Side-chain requirements of a minibinder against an AP2/ERF family transcription factor

The surface covered by the binder consists of several strands, an adjoining loop and neighbouring helices of an AP2/ERF family transcription factor from an unclassified Methylocaldum. The loop offers small polar side chains, the strands mix nonpolar residues with polar and charged ones, and the helices contribute a hydrophobic patch. The binder is a helical miniprotein of 77 residues.

The target sequence, which may be a single domain of the protein, is: MRFITRLDTSTCGWWVRVYWDGKMVASRLFSDSVHGGPERALNAAQRFRDEMVVVYGIPPATKVGYHARDRRNQDGYVGLSVTVDCRERPSKACWTARFIRDGRQAKQSFSIRKYGYEGAYRLAAKVRRQATGHPVPKTCPPPPEWLQHWLKNIDQAG

The starting binder sequence is: GLEKIMKIIEKYAKIILKEGKFPLSELEKIVDKWNDKSTKKFLKAESYEEKIKIAKEMSIVNKQLLKVAKELDRKNQ

The predicted pose of the binder on its target:
Amino acid sequence: MRFITRLDTSTCGWWVRVYWDGKMVASRLFSDSVHGGPERALNAAQRFRDEMVVVYGIPPATKVGYHARDRRNQDGYVGLSVTVDCRERPSKACWTARFIRDGRQAKQSFSIRKYGYEGAYRLAAKVRRQATGHPVPKTCPPPPEWLQHWLKNIDQAG
Amino acid sequence: GLEKIMKIIEKYAKIILKEGKFPLSELEKIVDKWNDKSTKKFLKAESYEEKIKIAKEMSIVNKQLLKVAKELDRKNQ
């Protein structure tokens, strides 16, 4: 059950802890005694969890978890993709160029937080072009849905 | 604000842990009313940083309540 833990000790209830970008961004107890039983408390906890997920634009959980190696073959261009170890940490998202060096697979990543979404693309595309000798499209693909909310928030946070 | 609710939790924690005359469920109700107010402030806040500030305060408060519950568990075992 995402972000929700059952407590069955002196406190009987549901503890909601929502994480976004490596930070706890919501924490609230929904006790059985306050909410009229464990089922009603769970319903309240789920509504709060869902509202926090919407507010922060947190993507759905994946079955492979939030660890590295989940690559998007559908990022628009061969050898250029938006990568992240865990979608719940969008500040770690990079544009990644992939190529062959000395007969081995190689990659180089550029932080979207540091260079901006399009800036990181341009750097990765330059590396891909230099490494492969093939032209790379000048047009940066649109950001994936799971990254769009964070991109809007960094503009507001400054 | 945060200082007031933390003082309230500390006051009732002493009563709960020393004498057991004040039930933990009543402290849970007090904290839940504060949580409702804080959630409304969170939703109304215009900036991301203000939302995070409110969320951190809620984390402090709710963790403190759970700390009281854990200490009560120890005394009852």
């Amino acid at each position: 059950m995402r972000f929700i833990t059952r407590l069955d000790t002196s406190t009987c209830g549901w503890w909601v802890r929502v994480y976004w970008d490596g930070k706890m961004v919501a924490s609230r107890l929904f006790s059985d005694s306050v909410h009229g039983g464990p089922e009603r408390a769970l319903n309240a906890a789920q509504r709060f969890r869902d509202e926090m997920v919407v507010v922060y634009g947190i993507p759905p959980a994946t079955k492979v978890g939030y660890h590295a190696r989940d690559r998007r073959n559908q990022d628009g261009y061969v050898g250029l993709s938006v990568t992240v170890d865990c979608r719940e940490r969008p500040s770690k998202a990079c544009w990644t160029a992939r190529f062959i060096r000395d007969g081995r697979q190689a990659k180089q990543s550029f932080s979207i937080r540091k260079y901006g979404y399009e800036g990181a693309y341009r750097l990765a595309a330059k590396v891909r072009r230099q490494a492969t000798g093939h032209p790379v499209p000048k047009t940066c693909p649109p950001p994936p849905e799971w990254l769009q909310h964070w991109l809007k928030n960094i503009d507001q946070a400054g | 604000g945060l200082e007031k609710i933390m003082k309230i939790i500390e006051k009732y924690a002493k009563i709960i842990l020393k004498e057991g005359k004040f039930p933990l469920s009543e402290l849970e109700k007090i904290v839940d009313k504060w949580n409702d107010k804080s959630t409304k402030k969170f939703l109304k806040a215009e900036s991301y940083e203000e939302k995070i500030k409110i969320a951190k305060e809620m984390s402090i408060v709710n963790k403190q309540l759970l700390k009281v519950a854990k200490e009560l568990d120890r005394k009852n075992q």

Helix 2 of the binder runs past target Ser31, Ser33 and Arg28 towards the patch formed by Phe48, Met52, Val55 and Tyr56. Helix 3 returns across the strands to the target loop of Thr9, Ser10 and Thr11. All structures and binding outcomes here are predicted, not measured. Every mutation is in the binder, and each mutant is compared with the parent, the best design at that point.

1. Asp36Lys makes predicted affinity fall sharply. In the parent, Asp36 on helix 2 forms a salt bridge with target Arg28, whereas the lysine only grazes that residue, and binder Leu43 also loses its contact with target Glu51. The likely cause is the charge reversal, which replaces an attraction to the arginine with a repulsion.

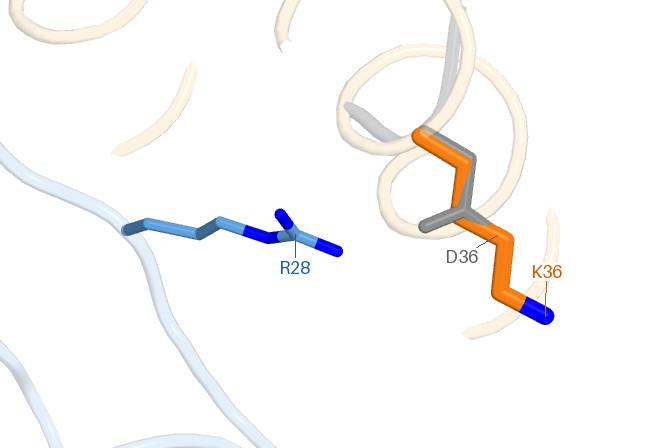
Asp36Lys beside target Arg28, with the parent laid onto the mutant's pose; the old side chain is gray, the new one orange and the target's residues blue. Only one of the repeated predictions is pictured each time, with dashes for its possible hydrogen bonds; some don't hold up in repeat predictions, and the text doesn't count them.

2. With Ala69Gln, predicted affinity falls steeply. Ala69, on helix 3, lightly brushes target Ser10 and Thr11. Glutamine presses against Thr11, while binder Glu28 stops resting against target Ser31. There appears to be too little room beside the loop for a long side chain.

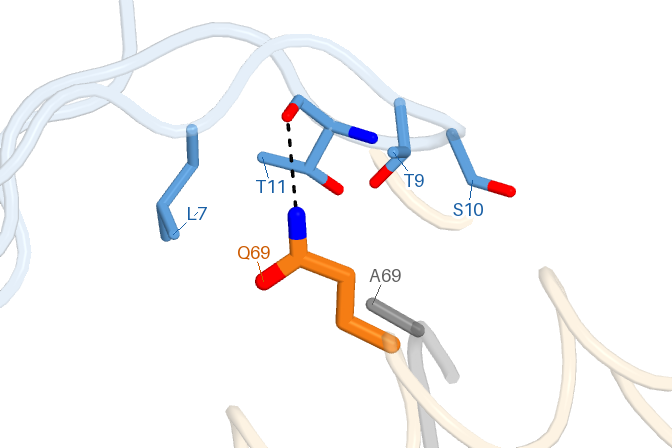
Ala69Gln with target Leu7, Thr9, Ser10 and Thr11.

3. Predicted affinity falls for Leu72Phe. The leucine on helix 3 just reaches target Ser10, and the phenylalanine lies more fully against it. Closer contact brings no benefit here, perhaps because a small polar loop residue is a poor partner for an aromatic ring.

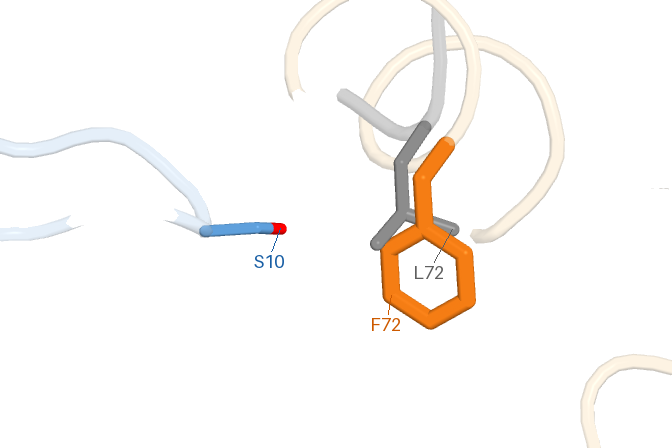
Leu72Phe next to target Ser10.

4. Glu28Gly produces a large fall in predicted affinity. From helix 2, the parent's glutamate hydrogen-bonds to target Thr11, Ser31 and Ser33. The mutant cannot be placed reliably on the target, so its contacts are unknown. Glycine has no side chain to accept these bonds and also tends to destabilize helices, and either effect could contribute.

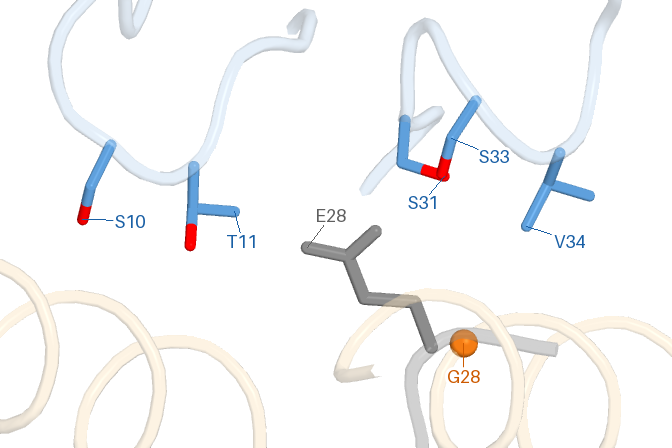
Glu28Gly among target Ser10, Thr11, Ser31, Ser33 and Val34.

5. In the Met58Leu mutant, predicted affinity falls. Met58 on helix 3 lies against target Arg28, but leucine contacts target Phe48 instead. Although that pairing is chemically reasonable, the flexible, unbranched methionine may fit along the arginine in a way that leucine cannot.

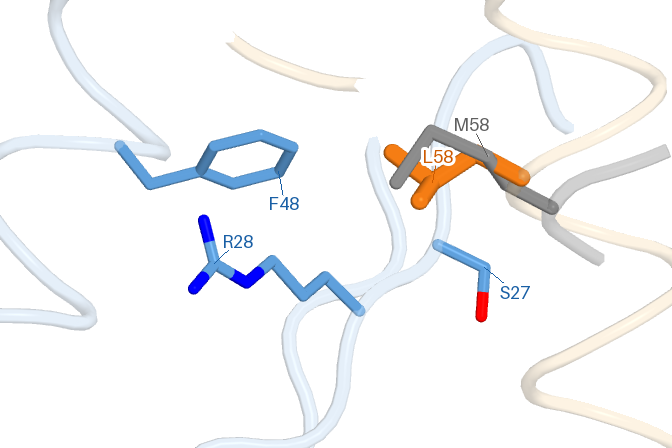
Met58Leu with target Ser27, Arg28 and Phe48.

6. Ile52Val leaves predicted affinity about the same. Isoleucine on helix 3 rests against target Tyr56, which the valine, shorter by one carbon, scarcely reaches. Close contact between these positions therefore seems to matter little. The parent keeps its isoleucine.

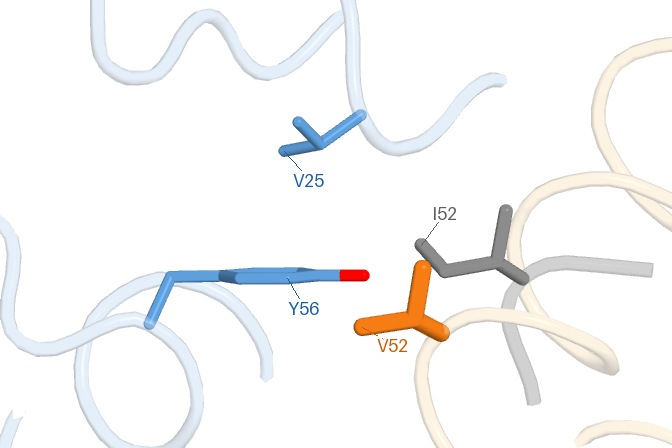
Ile52Val near target Val25 and Tyr56.

7. Glu28Phe causes predicted affinity to fall. The ring makes contact with target Thr11 but cannot reproduce the glutamate's hydrogen bonds to Thr11, Ser31 and Ser33, and binder Leu24 loses touch with target Ser10. The penalty is smaller than with glycine, which suggests that bulk or helix stability offers partial compensation, while the target's hydroxyl groups still favor a carboxylate.

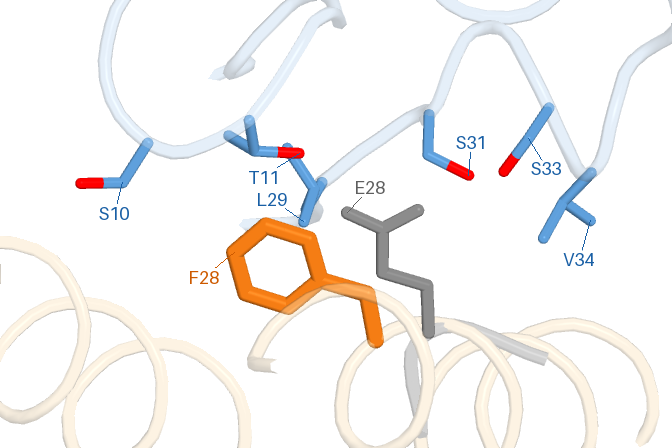
Glu28Phe with target residues including Thr11, Ser31 and Ser33.

8. Predicted affinity falls with Leu43Ile. Both isomers contact target Glu51 from helix 2, so the contacts do not explain the difference. One possibility is that isoleucine, which branches close to the backbone, suits the helix less well.

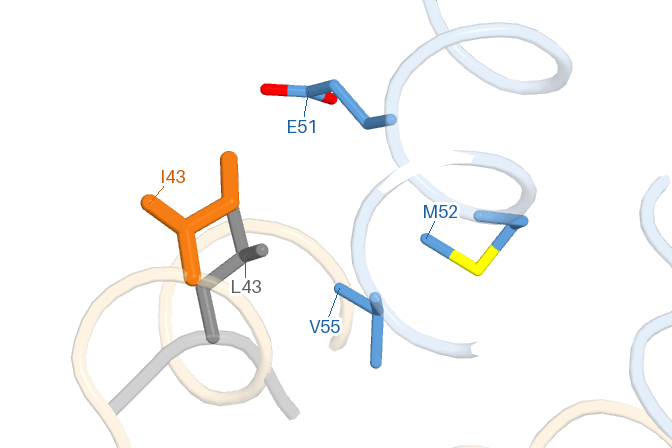
Leu43Ile beside target Glu51, Met52 and Val55.

9. With Ala69Ser, predicted affinity rises. Where alanine only skims the target loop, serine hydrogen-bonds to Thr9 and to the backbone of Ser10 and Thr11. Binder Glu28 also settles against target Thr11. A hydroxyl on a short side chain seems able to satisfy the loop's polar groups without the crowding inferred for glutamine. This mutant becomes the parent.

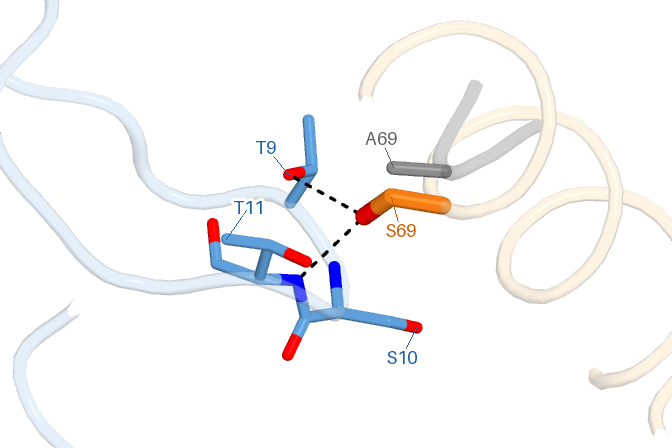
Ala69Ser with target Thr9, Ser10 and Thr11.

10. Thr39Leu brings a fall in predicted affinity. Thr39 on helix 2 both hydrogen-bonds to target Arg28 and contacts target Phe48, and leucine preserves only the nonpolar contact. Elsewhere, binder Asp73 replaces Ser69 in bonding to target Thr9, and binder Glu28 and Lys51 lose their packing with target Thr11 and Val55, respectively. Threonine probably suits this boundary between charged and hydrophobic surface because it carries both a hydroxyl and a methyl group.

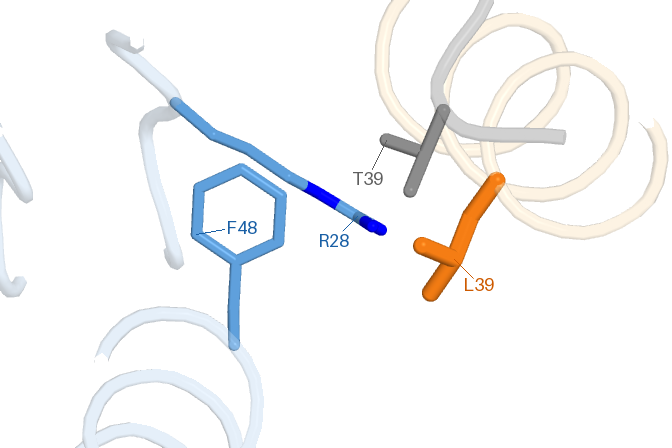
Thr39Leu with target Arg28 and Phe48.

11. When Met58Leu is made in the parent carrying Ser69, predicted affinity falls again. As before, the side chain exchanges target Arg28 for Phe48. Binder Ile52 and Ala55 also come away from target Val25, and binder Glu28 no longer lies against target Thr11. New contacts from binder Lys63 to target Met24 and from binder Asp73 to target Thr9 evidently do not compensate. The repeated result supports a preference for methionine beside the arginine.

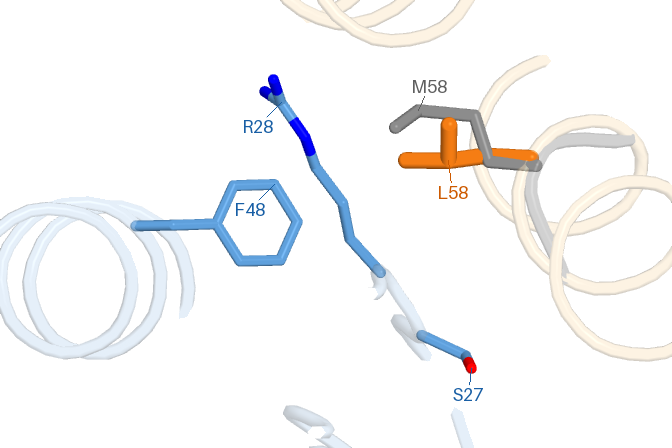
Met58Leu near target Ser27, Arg28 and Phe48, with the parent laid onto the mutant's pose.

12. For Ala55Tyr, predicted affinity falls a long way. The alanine's methyl group, on helix 3, sits directly against target Val25. No dependable arrangement of the mutant complex emerges, but a plausible reading is that the helix approaches the strand too closely to admit a tyrosine.

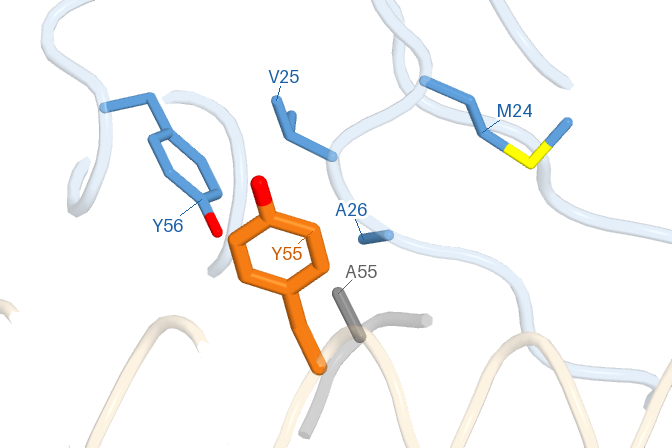
Ala55Tyr among target Met24, Val25, Ala26 and Tyr56.

13. Predicted affinity falls sharply with Phe42Pro. The parent's ring reaches from helix 2 to target Met52, Val55 and Tyr56, whereas proline retains only a glancing contact with Tyr56. The surroundings rearrange: binder Lys51 moves from target Val55 to Tyr56, binder Tyr48 leaves target Tyr56 for the backbone of Trp20, and binder Thr39 loses its hydrogen bond to target Arg28. Lost hydrophobic burial and distortion of the helix by proline are both likely, and this mutant cannot separate them.

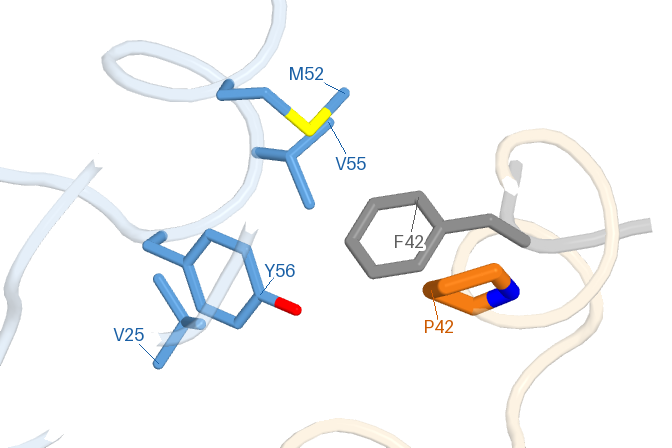
Phe42Pro with target Val25, Met52, Val55 and Tyr56.

14. Asn62Tyr leads to a steep fall in predicted affinity. Asn62 on helix 3 contacts target Arg28 and hydrogen-bonds to the backbone of target Leu29. Tyrosine keeps both interactions and spreads over target Trp15, Ser27 and Leu29. Other helix 3 residues gain strand contacts too, but binder Thr39 separates from target Phe48, and binder Phe42 and Lys51 from target Val55. The larger residue may shift the binder at the expense of the hydrophobic patch.

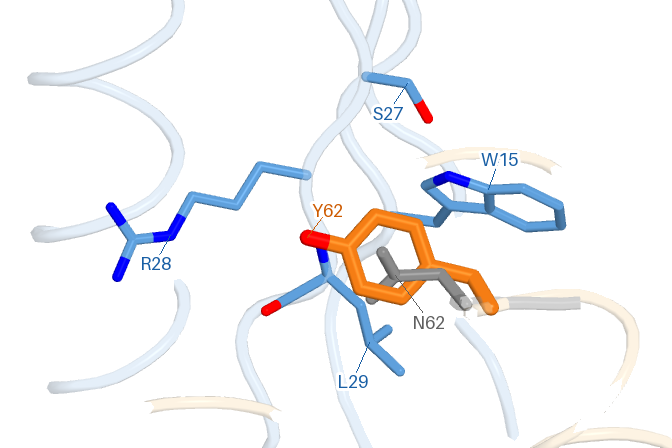
Asn62Tyr near target Trp15, Ser27, Arg28 and Leu29, with the parent laid onto the mutant's pose.

15. In the Ser69Glu mutant, predicted affinity falls heavily. The mutation removes the hydroxyl that bonds to target Thr9 and the backbone of Ser10 and Thr11, and the binder's position becomes too uncertain to assign new contacts. Together with the glutamine result, this suggests that the site rejects long side chains, whether charged or neutral.

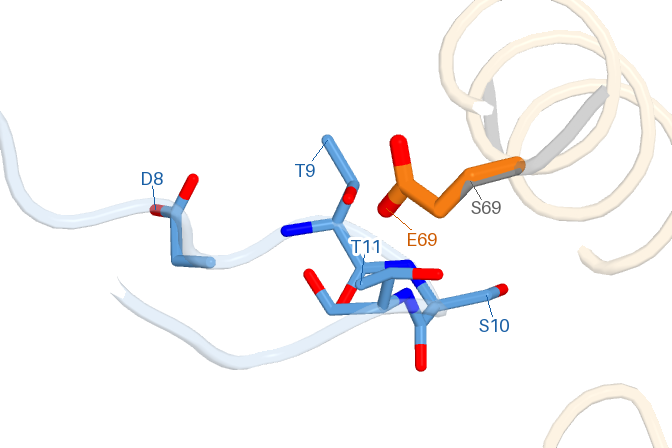
Ser69Glu near target Asp8, Thr9, Ser10 and Thr11, with the mutant laid onto the parent's pose.

16. A large fall in predicted affinity follows Lys51Glu. Lys51 on helix 3 lies against target Val55, while the glutamate instead forms a salt bridge with target Lys138. Binder Asn62 gains a hydrogen bond to the backbone of target Ser27, but binder Tyr48 and Ile52 lose their contacts with target Tyr56 and Val25, respectively. The new polar interactions apparently cannot replace this nonpolar packing, to which lysine presumably contributes through its hydrocarbon stem.

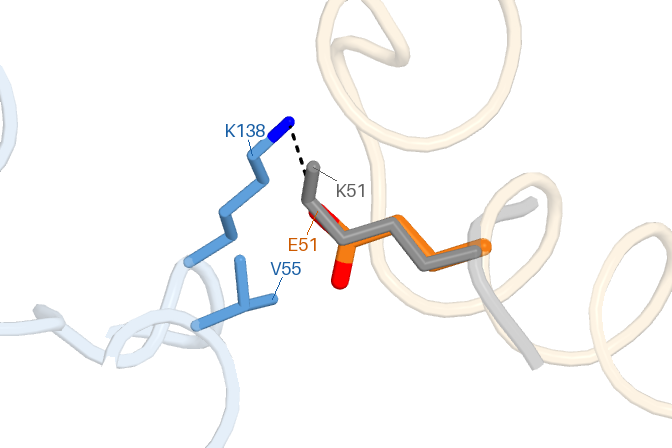
Lys51Glu near target Val55 and Lys138, with the parent laid onto the mutant's pose.

17. Predicted affinity is essentially unchanged by Lys51Leu. Leucine maintains the contact with target Val55 and adds one with Val78, while binder Lys63 loses contact with target Trp15. Position 51 thus seems to need nonpolar surface more than a positive charge. The mutation is not carried forward.

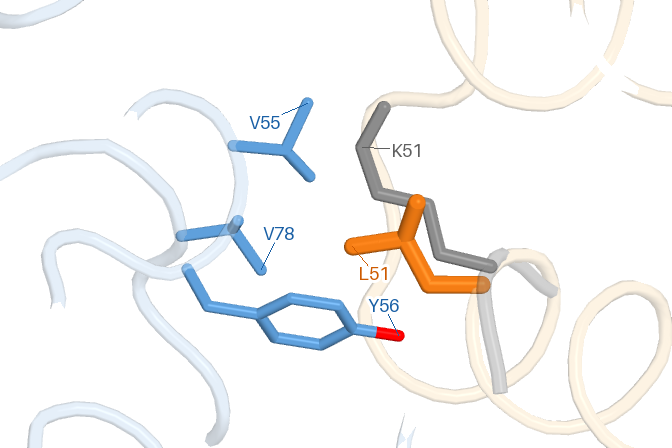
Lys51Leu near target Val55, Tyr56 and Val78, with the parent laid onto the mutant's pose.

18. Ser59Asp makes predicted affinity rise. The serine on helix 3 is only marginally in contact with target Met24 and Ser27. Aspartate fits against both and hydrogen-bonds to Ser27, and binder Asn62 gains packing with target Leu29. The somewhat longer polar side chain probably closes a gap between helix and strand. This mutant, which retains Ser69, becomes the parent.

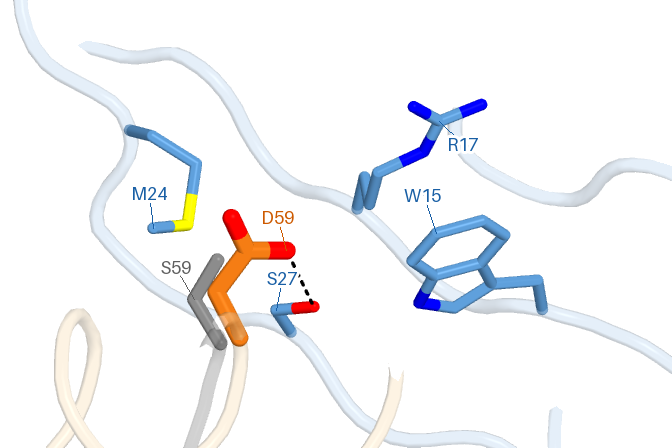
Ser59Asp among target Trp15, Arg17, Met24 and Ser27.

19. With Lys29Arg, predicted affinity holds roughly steady. Lysine on helix 2 just grazes target Val34, and arginine lies more closely against it with the same charge. The added contact appears to be worth little, and the parent keeps its lysine.

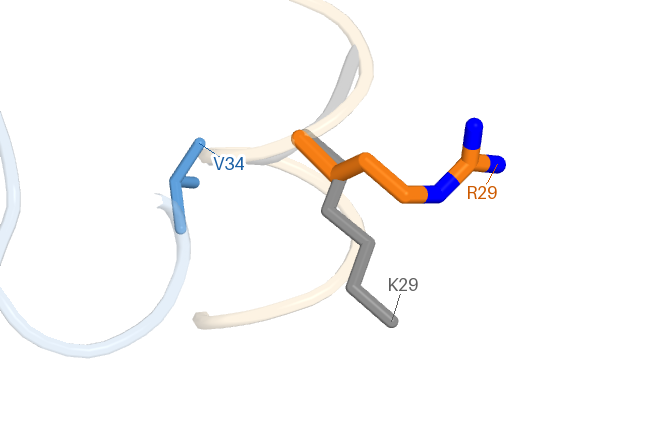
Lys29Arg beside target Val34.

The best design overall is Ser59Asp+Ala69Ser. Its predicted affinity is far above that of the starting binder, and its interface is modelled with confidence.

Its sequence is: GLEKIMKIIEKYAKIILKEGKFPLSELEKIVDKWNDKSTKKFLKAESYEEKIKIAKEMDIVNKQLLKVSKELDRKNQ

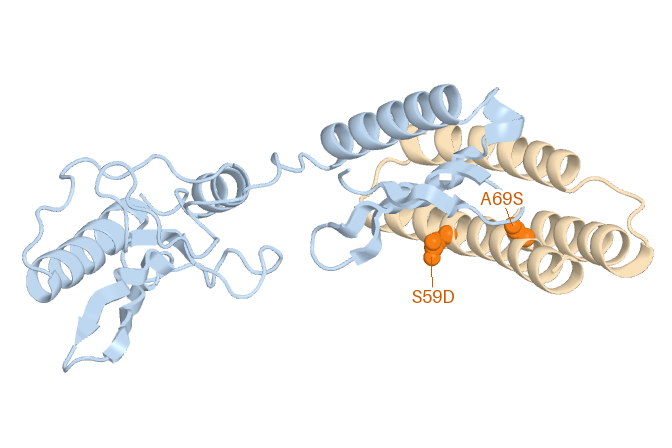
The whole final complex, with the target in pale blue, the binder in pale orange and the side chains of Ser59Asp+Ala69Ser as orange spheres.

Taken together, the predictions favor a binder that meets the target's hydroxyl and backbone groups with polar side chains of the appropriate length. Binder Ser69 serves the target loop from Thr9 to Thr11, binder Asp59 reaches target Ser27, and binder Glu28 links target Thr11, Ser31 and Ser33. Around target Arg28, they favor an acid at binder position 36, threonine at 39, methionine at 58 and a compact asparagine at 62. On the hydrophobic surface, they favor keeping binder Phe42 against target Met52, Val55 and Tyr56, leucine at binder position 43, lysine or leucine at 51, and a small residue at 55, facing target Val25. Binder positions 29 and 52 tolerate the conservative mutations tried.

The predictions argue against reversing the charge at binder positions 36 and 51, removing the hydrogen-bonding groups at 28 and 39, and placing proline at 42. They also disfavor long side chains at 69 and aromatic rings at 55, 62 and 72. On this surface, predicted affinity benefits from modest extensions that reach a hydrogen-bond partner, whereas added bulk alone brings no gain.